Q: The target is a DUF5780 domain-containing protein from Clostridium: MVIPDYFEVNDEARVIVKNNTDKVVKKFTIGILMYDENGYPIKSGVLAGGSHLFNGKSDSANIQAGQTFGYDRAWNIYTDYGTVKQIIACVKTVEYYDGSKWSNDYYTYWEKEHLKNPLK

The starting design is a 75-residue minibinder: MPFVVYRYVRKKGKRYRITGEVAYAETLEEALALKKLLESLPPPEGEEYLYLVDPADNPLVVIRILEIEEEEEEQ

Modelled complex:
Amino acid sequence: MVIPDYFEVNDEARVIVKNNTDKVVKKFTIGILMYDENGYPIKSGVLAGGSHLFNGKSDSANIQAGQTFGYDRAWNIYTDYGTVKQIIACVKTVEYYDGSKWSNDYYTYWEKEHLKNPLK
Amino acid sequence: MPFVVYRYVRKKGKRYRITGEVAYAETLEEALALKKLLESLPPPEGEEYLYLVDPADNPLVVIRILEIEEEEEEQ
């Protein structure tokens, strides 16, 4: 495993997902919200867009049916605006090898409920 | 369209991991109401709960939310 040379906790977001279908997931997108130790929202670093909503992509996930994904990778979120201690995530889109796609109709409501709001 | 309320649990200083589907609702409004009710209940001592709502047909279930340094849990 390649260990990054940036700050251990504050620079990365990791989310583990499980493929709950009988199809191979080719790629997906995911929204990530970040919070400090007290649950107050934090922006991602400038190099990661400087936004309360971080858009993660996995273009070559290749997740087999029933398989988990994400233990050996993370998104770089950098910590220019405070220390990120907590995150939440919502899968936005999923694409399969046959070209079919799934989109999360709840994503906009998830964003509205949580964006710029204290966690809980 | 049905929704699921997922519960994530952690001990202080640890990462959240899913402990199950704790509610299933036919509408978003019902799922959010159940989430709010569950959030009003105190967790067991030493544990923190996080409840998240997601469509029941979501192909990818978030099973762990990791942003803190890795800890070795092997025995």
């Amino acid at each position: 495993m390649v260990i990054p040379d940036y700050f251990e906790v504050n620079d990365e977001a990791r989310v583990i997902v499980k493929n709950n279908t009988d199809k191979v997931v080719k790629k997906f997108t995911i929204g990530i919200l970040m919070y400090d130790e007290n649950g107050y929202p934090i922006k991602s670093g400038v190099l990661a867009g400087g936004s309360h909503l971080f858009n993660g992509k996995s273009d070559s996930a290749n997740i087999q049916a029933g398989q988990t994904f994400g233990y050996d990778r993370a998104w770089n979120i950098y910590t220019d605006y405070g220390t990120v201690k907590q995150i939440i995530a919502c899968v936005k889109t999923v694409e399969y090898y046959d070209g079919s796609k799934w989109s999360n109709d709840y994503y906009t409501y998830w964003e509205k409920e949580h964006l710029k709001n204290p966690l809980k | 369209m049905p929704f699921v309320v997922y519960r994530y649990v952690r001990k202080k200083g640890k990462r959240y991991r899913i402990t199950g589907e704790v509610a299933y609702a036919e509408t978003l409004e019902e799922a959010l109401a159940l989430k709010k009710l569950l959030e009003s209940l105190p967790p067991p001592e030493g544990e923190e709960y996080l409840y998240l709502v997601d469509p029941a047909d979501n192909p990818l279930v978030v099973i762990r939310i990791l942003e803190i340094e890795e800890e070795e849990e092997e025995q």

How does it sit?

A: The binder's fifth strand pairs backbone to backbone with target Arg14, Ile16 and Lys18. Binder Leu60 nestles among target Val17, Val25, Phe28, Val91 and Val94, the preceding loop covers target Trp102, and the binder's helix meets target Tyr106 and Tyr109. Structures and binding changes alike are computed, not measured, reflecting a model's assessment of each variant's interface.

Q: What does Leu28→Lys/Lys35→Tyr/Pro59→Asn/Glu70→Gln do to the binder?

A: Predicted binding is greatly reduced, with no reliable pose. Originally, helix residue Leu28 touches both target tyrosines, Lys35 forms a salt bridge with target Glu113, and loop residue Pro59 lies against target Tyr96 and Trp102. Glu70 has no steady partner. Polar replacements may suit those aromatic surfaces poorly.

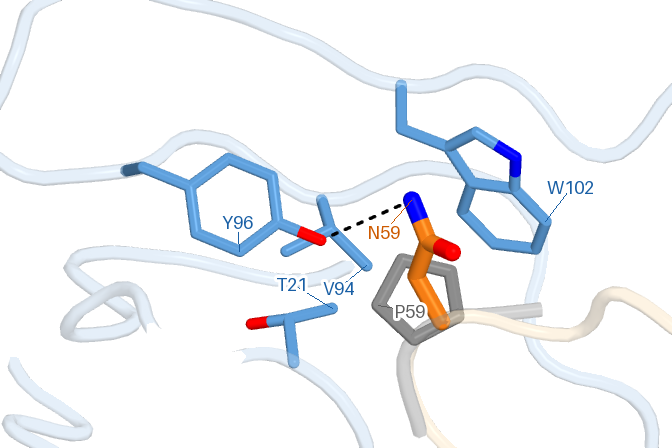
Pro59→Asn is shown with the old side chain gray, the new one orange, and target Thr21, Val94, Tyr96 and Trp102 blue. In every panel, a dashed line is a polar contact in that particular model; the discussion ignores those that don't recur across predictions.

Q: And Asp57→Leu/Pro59→Phe/Ile65→Met?

A: Predicted affinity decreases sharply, and placement becomes uncertain. Leucine cannot supply Asp57's side-chain hydrogen bond to target Trp102, phenylalanine may overfill proline's niche, and methionine may disturb packing against target Ile87 and Ile88.

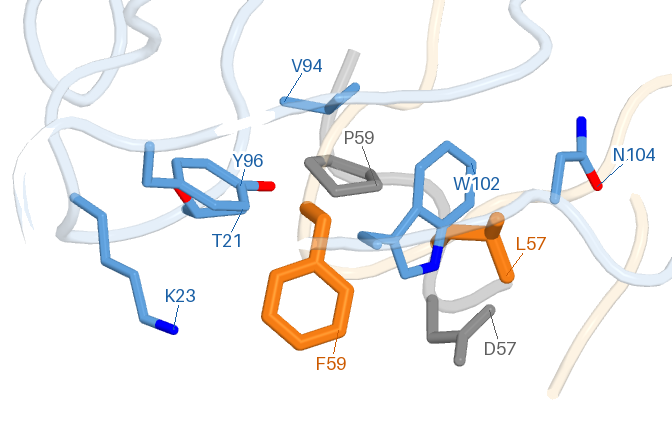
Pro59→Phe/Asp57→Leu appears with target Tyr96, Trp102 and Asn104.

Q: What about Pro55→Ser/Asn58→Phe/Ile63→Trp?

A: Predicted binding is reduced. Both new aromatics touch more of the target, but Ser55 loses proline's packing against target Trp102, Asn104 and Tyr106, and nearby hydrogen bonds disappear. The added bulk apparently fails to compensate.

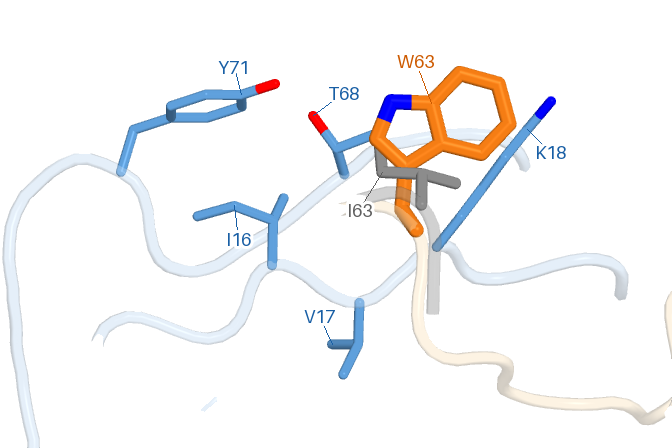
Ile63→Trp appears with target Ile16, Val17, Lys18 and Thr68.

Q: How does Arg10→Lys/Leu50→Thr/Asp54→Lys/Leu66→Met fare?

A: Predicted affinity decreases greatly, leaving no dependable pose. In the starting design, Arg10 and Asp54 hydrogen-bond to target Gln86 and Asn104, Leu50 touches target Leu119, and Leu66 lies along target Arg14. Disturbing any of these strand contacts could matter.

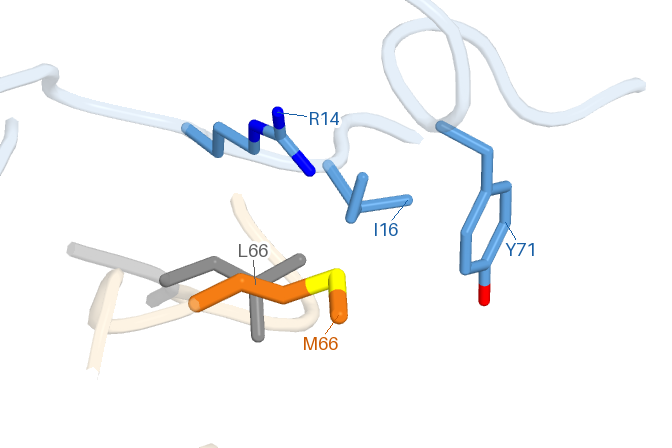
Leu66→Met is drawn with target Arg14, Ile16 and Tyr71.

Q: And Asn58→Ala/Ile65→Leu/Glu67→Leu/Ile68→Lys?

A: Predicted binding is greatly improved, making this the best design so far. On the fifth strand, Leu67 packs along target residues Val84 through Ile87, whereas glutamate only grazed the surface, and Leu65 adds target Val15. Loop residue Lys68 trades target Val9 for Asn10 and a backbone hydrogen bond with Glu12, while Ala58 keeps target Trp102. Longer backbone pairing and added nonpolar packing plausibly help. All four swaps carry forward.

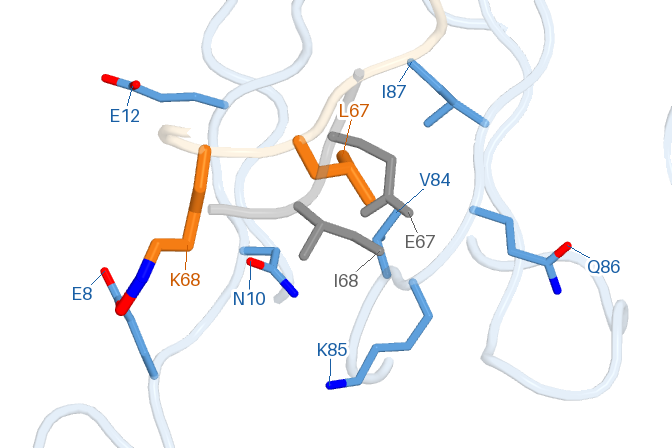
Glu67→Leu/Ile68→Lys appears with target Asn10, Glu12, Val84 and Ile87.

Q: From there, what does Ala58→Leu/Leu60→Asn/Val62→Ala/Arg64→Ile do?

A: Predicted affinity decreases steeply, and no trustworthy pose emerges. Polar asparagine probably suits Leu60's hydrophobic pocket badly, and Ala62 offers target Val15 less surface. The swaps beside target Trp102 and Ile16 may contribute too.

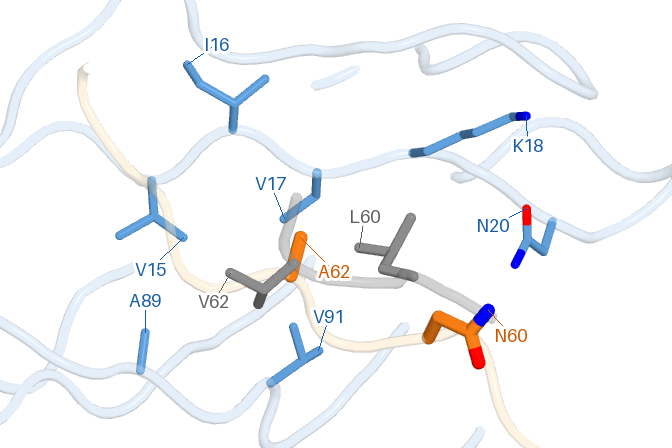
Leu60→Asn/Val62→Ala is laid onto the earlier design's pose beside target Val15, Val17 and Val91.

Q: What about Leu50→Phe/Ala58→Trp?

A: Predicted binding is much reduced, with the binder's position unresolved. Leu50 normally fits against target Ile88 and Leu119, and Ala58 against target Trp102. Large rings may crowd either site.

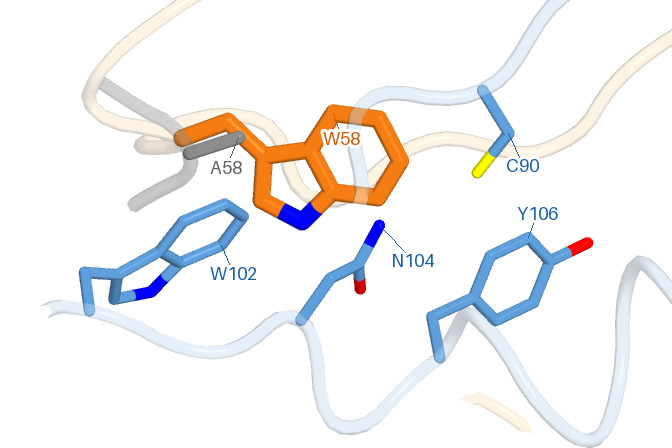
Ala58→Trp is shown with target Cys90, Trp102, Asn104 and Tyr106.

Q: And Leu28→Phe/Asp54→Tyr/Pro59→Met?

A: A large decrease in predicted affinity follows. Phe28 keeps both target tyrosines, but Tyr54 exchanges the hydrogen bond to target Asn104 for contact with Cys90, and Met59 loses target Val94. Proline's compact, rigid ring may fit this loop better.

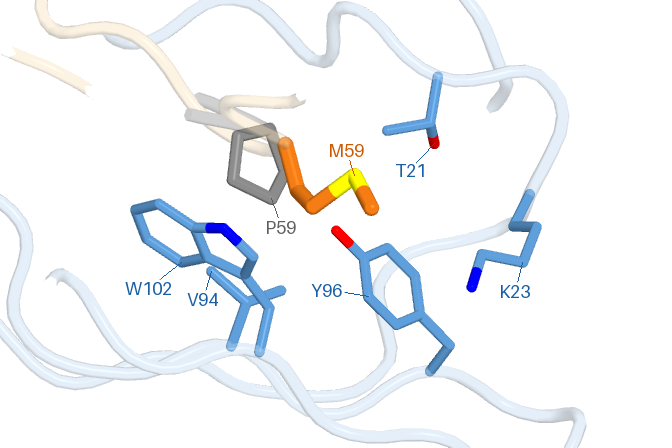
Pro59→Met appears with target Thr21, Val94, Tyr96 and Trp102.

Q: How about Asp57→Leu/Arg64→Asn/Leu65→Gln?

A: Predicted binding is sharply reduced, and the binder shifts. Asn64 leaves target Ile16 for the target's amino terminus, Gln65 loses leucine's packing against target Val15, Ile87 and Ile88, and Leu57 finds no lasting partner. Position 65 may need a hydrophobic anchor.

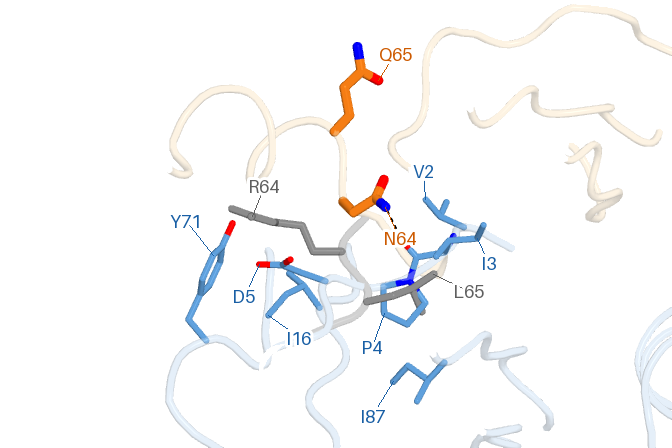
Arg64→Asn/Leu65→Gln is drawn with target Ile3, Ile16 and Ile87.

Q: What happens with Tyr16→Trp/Arg64→Asp/Leu66→Ser?

A: Predicted affinity increases, and this variant becomes the best design so far. On the second strand, Trp16 packs against target Lys120, formerly tyrosine's hydrogen-bond partner, and bonds to target Gln86. Asp64 and Ser66 preserve backbone pairing with target Ile16 and Arg14. Tryptophan's broader surface or less positive charge near target Arg14 could help, though neither is isolated.

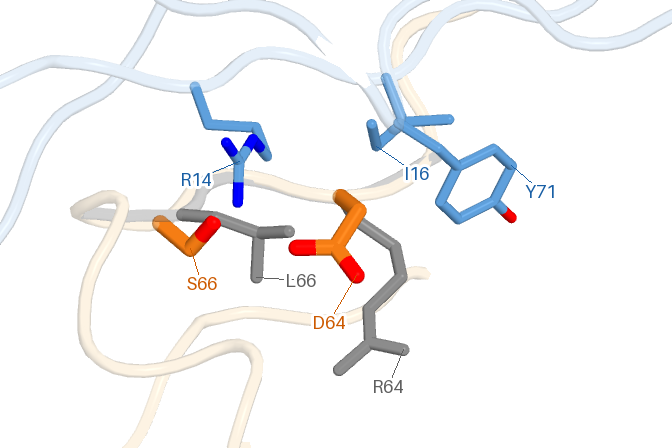
Leu66→Ser/Arg64→Asp appears with target Arg14, Ile16 and Tyr71.

Q: Building on that, what about Asp57→Trp/Ala58→Glu/Ile63→Val?

A: Predicted binding is greatly reduced. Trp57 makes no steady contact, Glu58 puts a charge against target Trp102, and the shorter Val63 trades target Thr68 for Val17. Binder Arg10 also loses its salt bridge with target Glu37, so the cause may be shared.

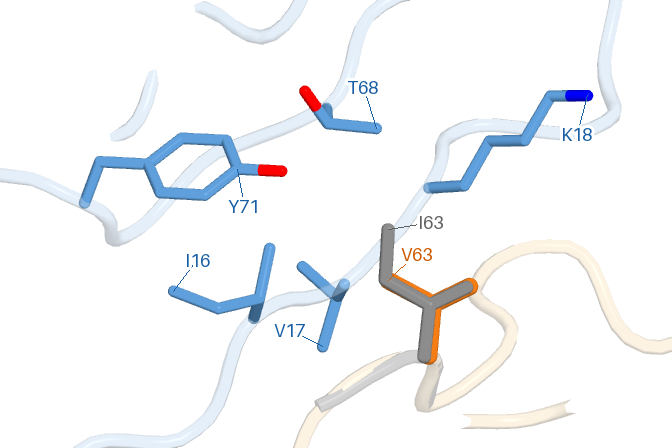
Ile63→Val is shown with target Ile16, Val17 and Thr68.

Q: And Leu28→Val/Leu60→Trp/Ser66→Lys/Lys68→Tyr?

A: Predicted affinity decreases substantially. Val28 keeps its contacts, and Trp60 stays in the pocket, perhaps straining it. Lys66 brings positive charge near target Arg14, while Tyr68 gives up lysine's salt bridge and backbone bond with target Glu12. Both charge changes look unfavorable.

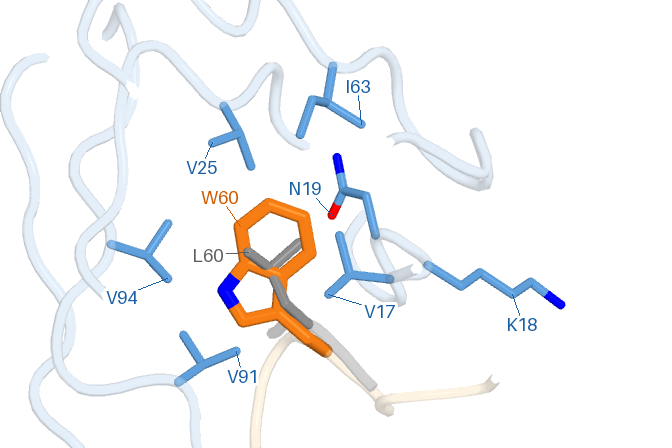
Leu60→Trp appears with target Val17, Val25, Val91 and Val94.

Q: What does Leu52→Glu/Val53→Leu/Val61→Thr/Leu67→Arg do?

A: It greatly reduces predicted binding. Glu52 abandons target Ile88 for hydrogen bonds to Tyr106 and His114. Arg67 replaces leucine's packing with a bond to target Val84's backbone, close to the positive target Lys85. Leu53 keeps target Tyr106, and Thr61 adds a bond to target Asn20. The new bonds seemingly cannot repay the lost packing.

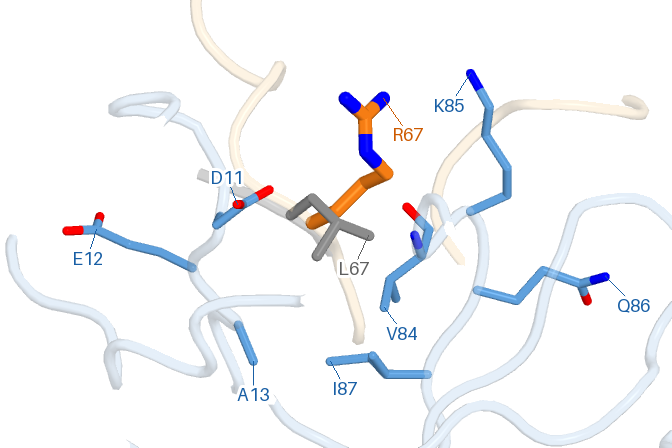
Leu67→Arg is drawn with target Val84, Lys85, Gln86 and Ile87.

Q: How about Val61→Thr/Asp64→Glu/Lys68→Pro?

A: Predicted affinity decreases. Thr61 and Glu64 maintain strand pairing, but Pro68 loses the salt bridge and backbone bond with target Glu12. Proline, lacking both a charge and an amide hydrogen, is the likeliest cause.

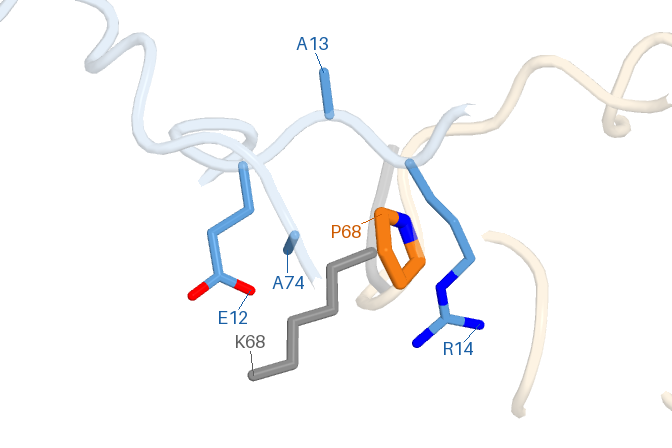
Lys68→Pro appears with target Glu12, Ala13, Arg14 and Ala74.

Q: And Leu50→Phe/Leu67→Arg?

A: Predicted binding is strongly reduced. Phe50 keeps target Leu119 and adds Ile88, but Arg67 retains only target Val84 from leucine's patch. That again suggests a nonpolar preference at 67, although Phe50 also featured in an earlier decline.

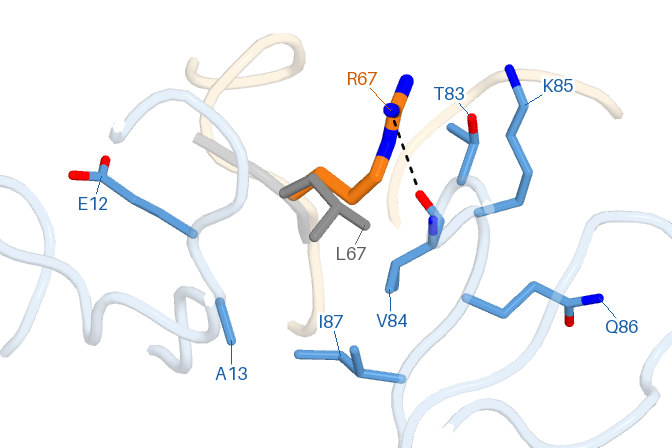
Leu67→Arg is shown with target Thr83, Val84, Lys85 and Ile87.

Q: What about Val53→Lys/Ala58→Glu/Glu71→Trp?

A: Predicted affinity decreases sharply, without a convincing pose. Charges replace small nonpolar side chains facing target Tyr106 and Trp102, and tryptophan cannot reproduce tail residue Glu71's salt bridge with target Arg14. Each could be costly.

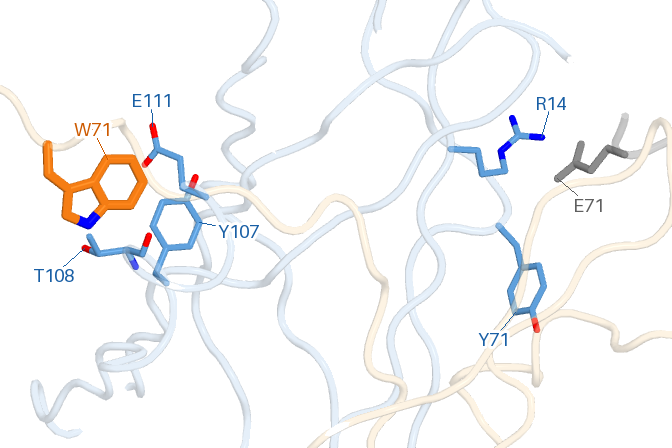
Glu71→Trp is laid onto the earlier design's pose with target Arg14, Tyr71 and Tyr107.

Q: How does Tyr49→Trp/Leu52→His/Glu69→Ile/Glu71→Gly fare?

A: Predicted binding is reduced. Position 49 has little contact either way, while His52 moves from target Ile88 to Cys90. In the tail, Ile69 loses target Tyr81 and Gly71 loses the salt bridge with target Arg14, suggesting those glutamates are useful.

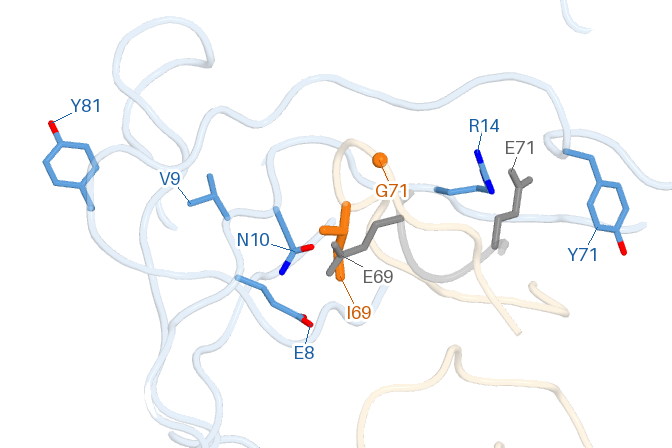
Glu69→Ile/Glu71→Gly appears with target Glu8, Asn10, Arg14 and Tyr81.

Q: And Tyr6→Asn/Lys12→Pro/Val61→Thr/Ile63→Leu?

A: Predicted binding is essentially unchanged, so these swaps are not kept. Position 6 lies off the interface, and Pro12 loosens contact with target Glu37. Strand pairing survives as Thr61 bonds to target Asn20 and Leu63 trades target Thr68 for Lys18. Gains and losses may cancel.

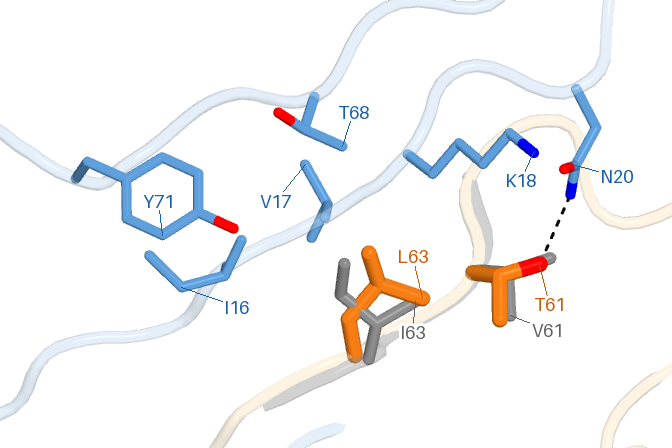
Ile63→Leu/Val61→Thr is drawn with target Ile16, Lys18, Asn20 and Thr68.

Q: What about Ile18→Asn/Glu70→Asp?

A: Predicted affinity increases, and both swaps are kept. Position 18, on the second strand, has no steady target contact before or after, and Asp70 drops glutamate's faint touch on target Lys85. Elsewhere, some packing against target Tyr106 and the bond to target Asn104 disappear. The contacts do not explain this gain.

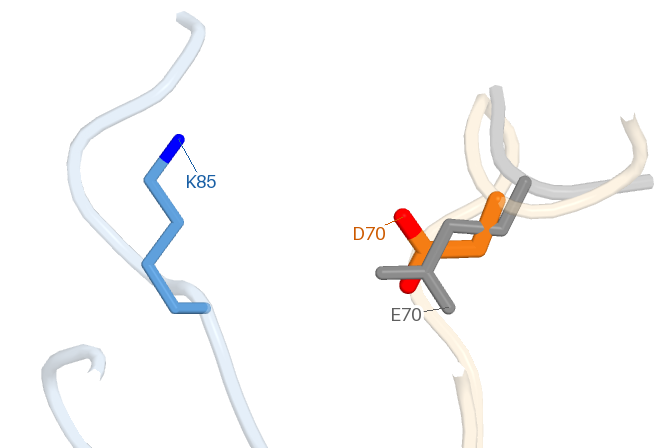
Glu70→Asp is shown with target Lys85.

Q: Which design comes out best overall?

A: The variant with Tyr16→Trp/Ile18→Asn/Asn58→Ala/Arg64→Asp/Ile65→Leu/Leu66→Ser/Glu67→Leu/Ile68→Lys/Glu70→Asp has greatly improved predicted binding over the start and a confidently modelled interface. Its sequence is: MPFVVYRYVRKKGKRWRNTGEVAYAETLEEALALKKLLESLPPPEGEEYLYLVDPADAPLVVIDLSLKEDEEEEQ

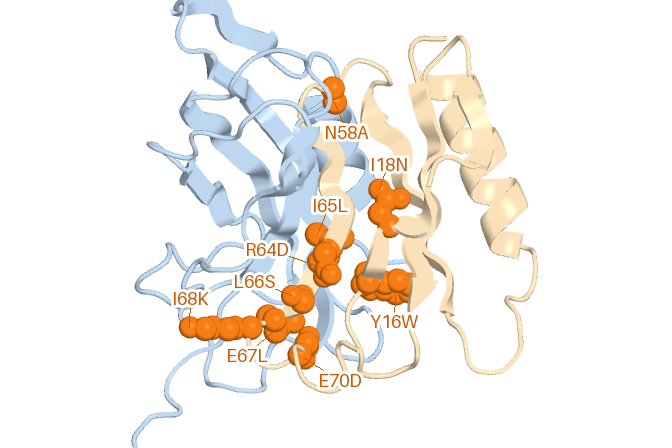
The final complex shows the target in pale blue and the binder in pale orange, with side chains that differ from the start as orange spheres.

Q: What does this target want from a binder?

A: The predictions favor backbone pairing from binder Pro59 to Lys68, running along the target from Asn20 to Glu12. Aliphatic side chains anchor it: Leu60 in the hydrophobic pocket, Leu65 against target Val15, Ile87 and Ile88, and Leu67 beside target Val84. Positions 64 and 66 pair through their backbones and accept small polar residues.

They also favor compact Pro55, Ala58 and Pro59 around target Trp102, leucines at 50 and 52, and Trp16 against target Lys120. Complementary charges line the edges, with binder Arg10 and Lys12 at target Glu37, Lys35 at target Glu113, and Lys68 at target Glu12.

Because the swaps come in groups, individual preferences remain inferences. Still, the predictions argue against polar replacements for the leucine anchors, bulk or charge at 58, replacing Pro59, proline at 68, and positive side chains at 66 or 67 beside target Arg14 and Lys85.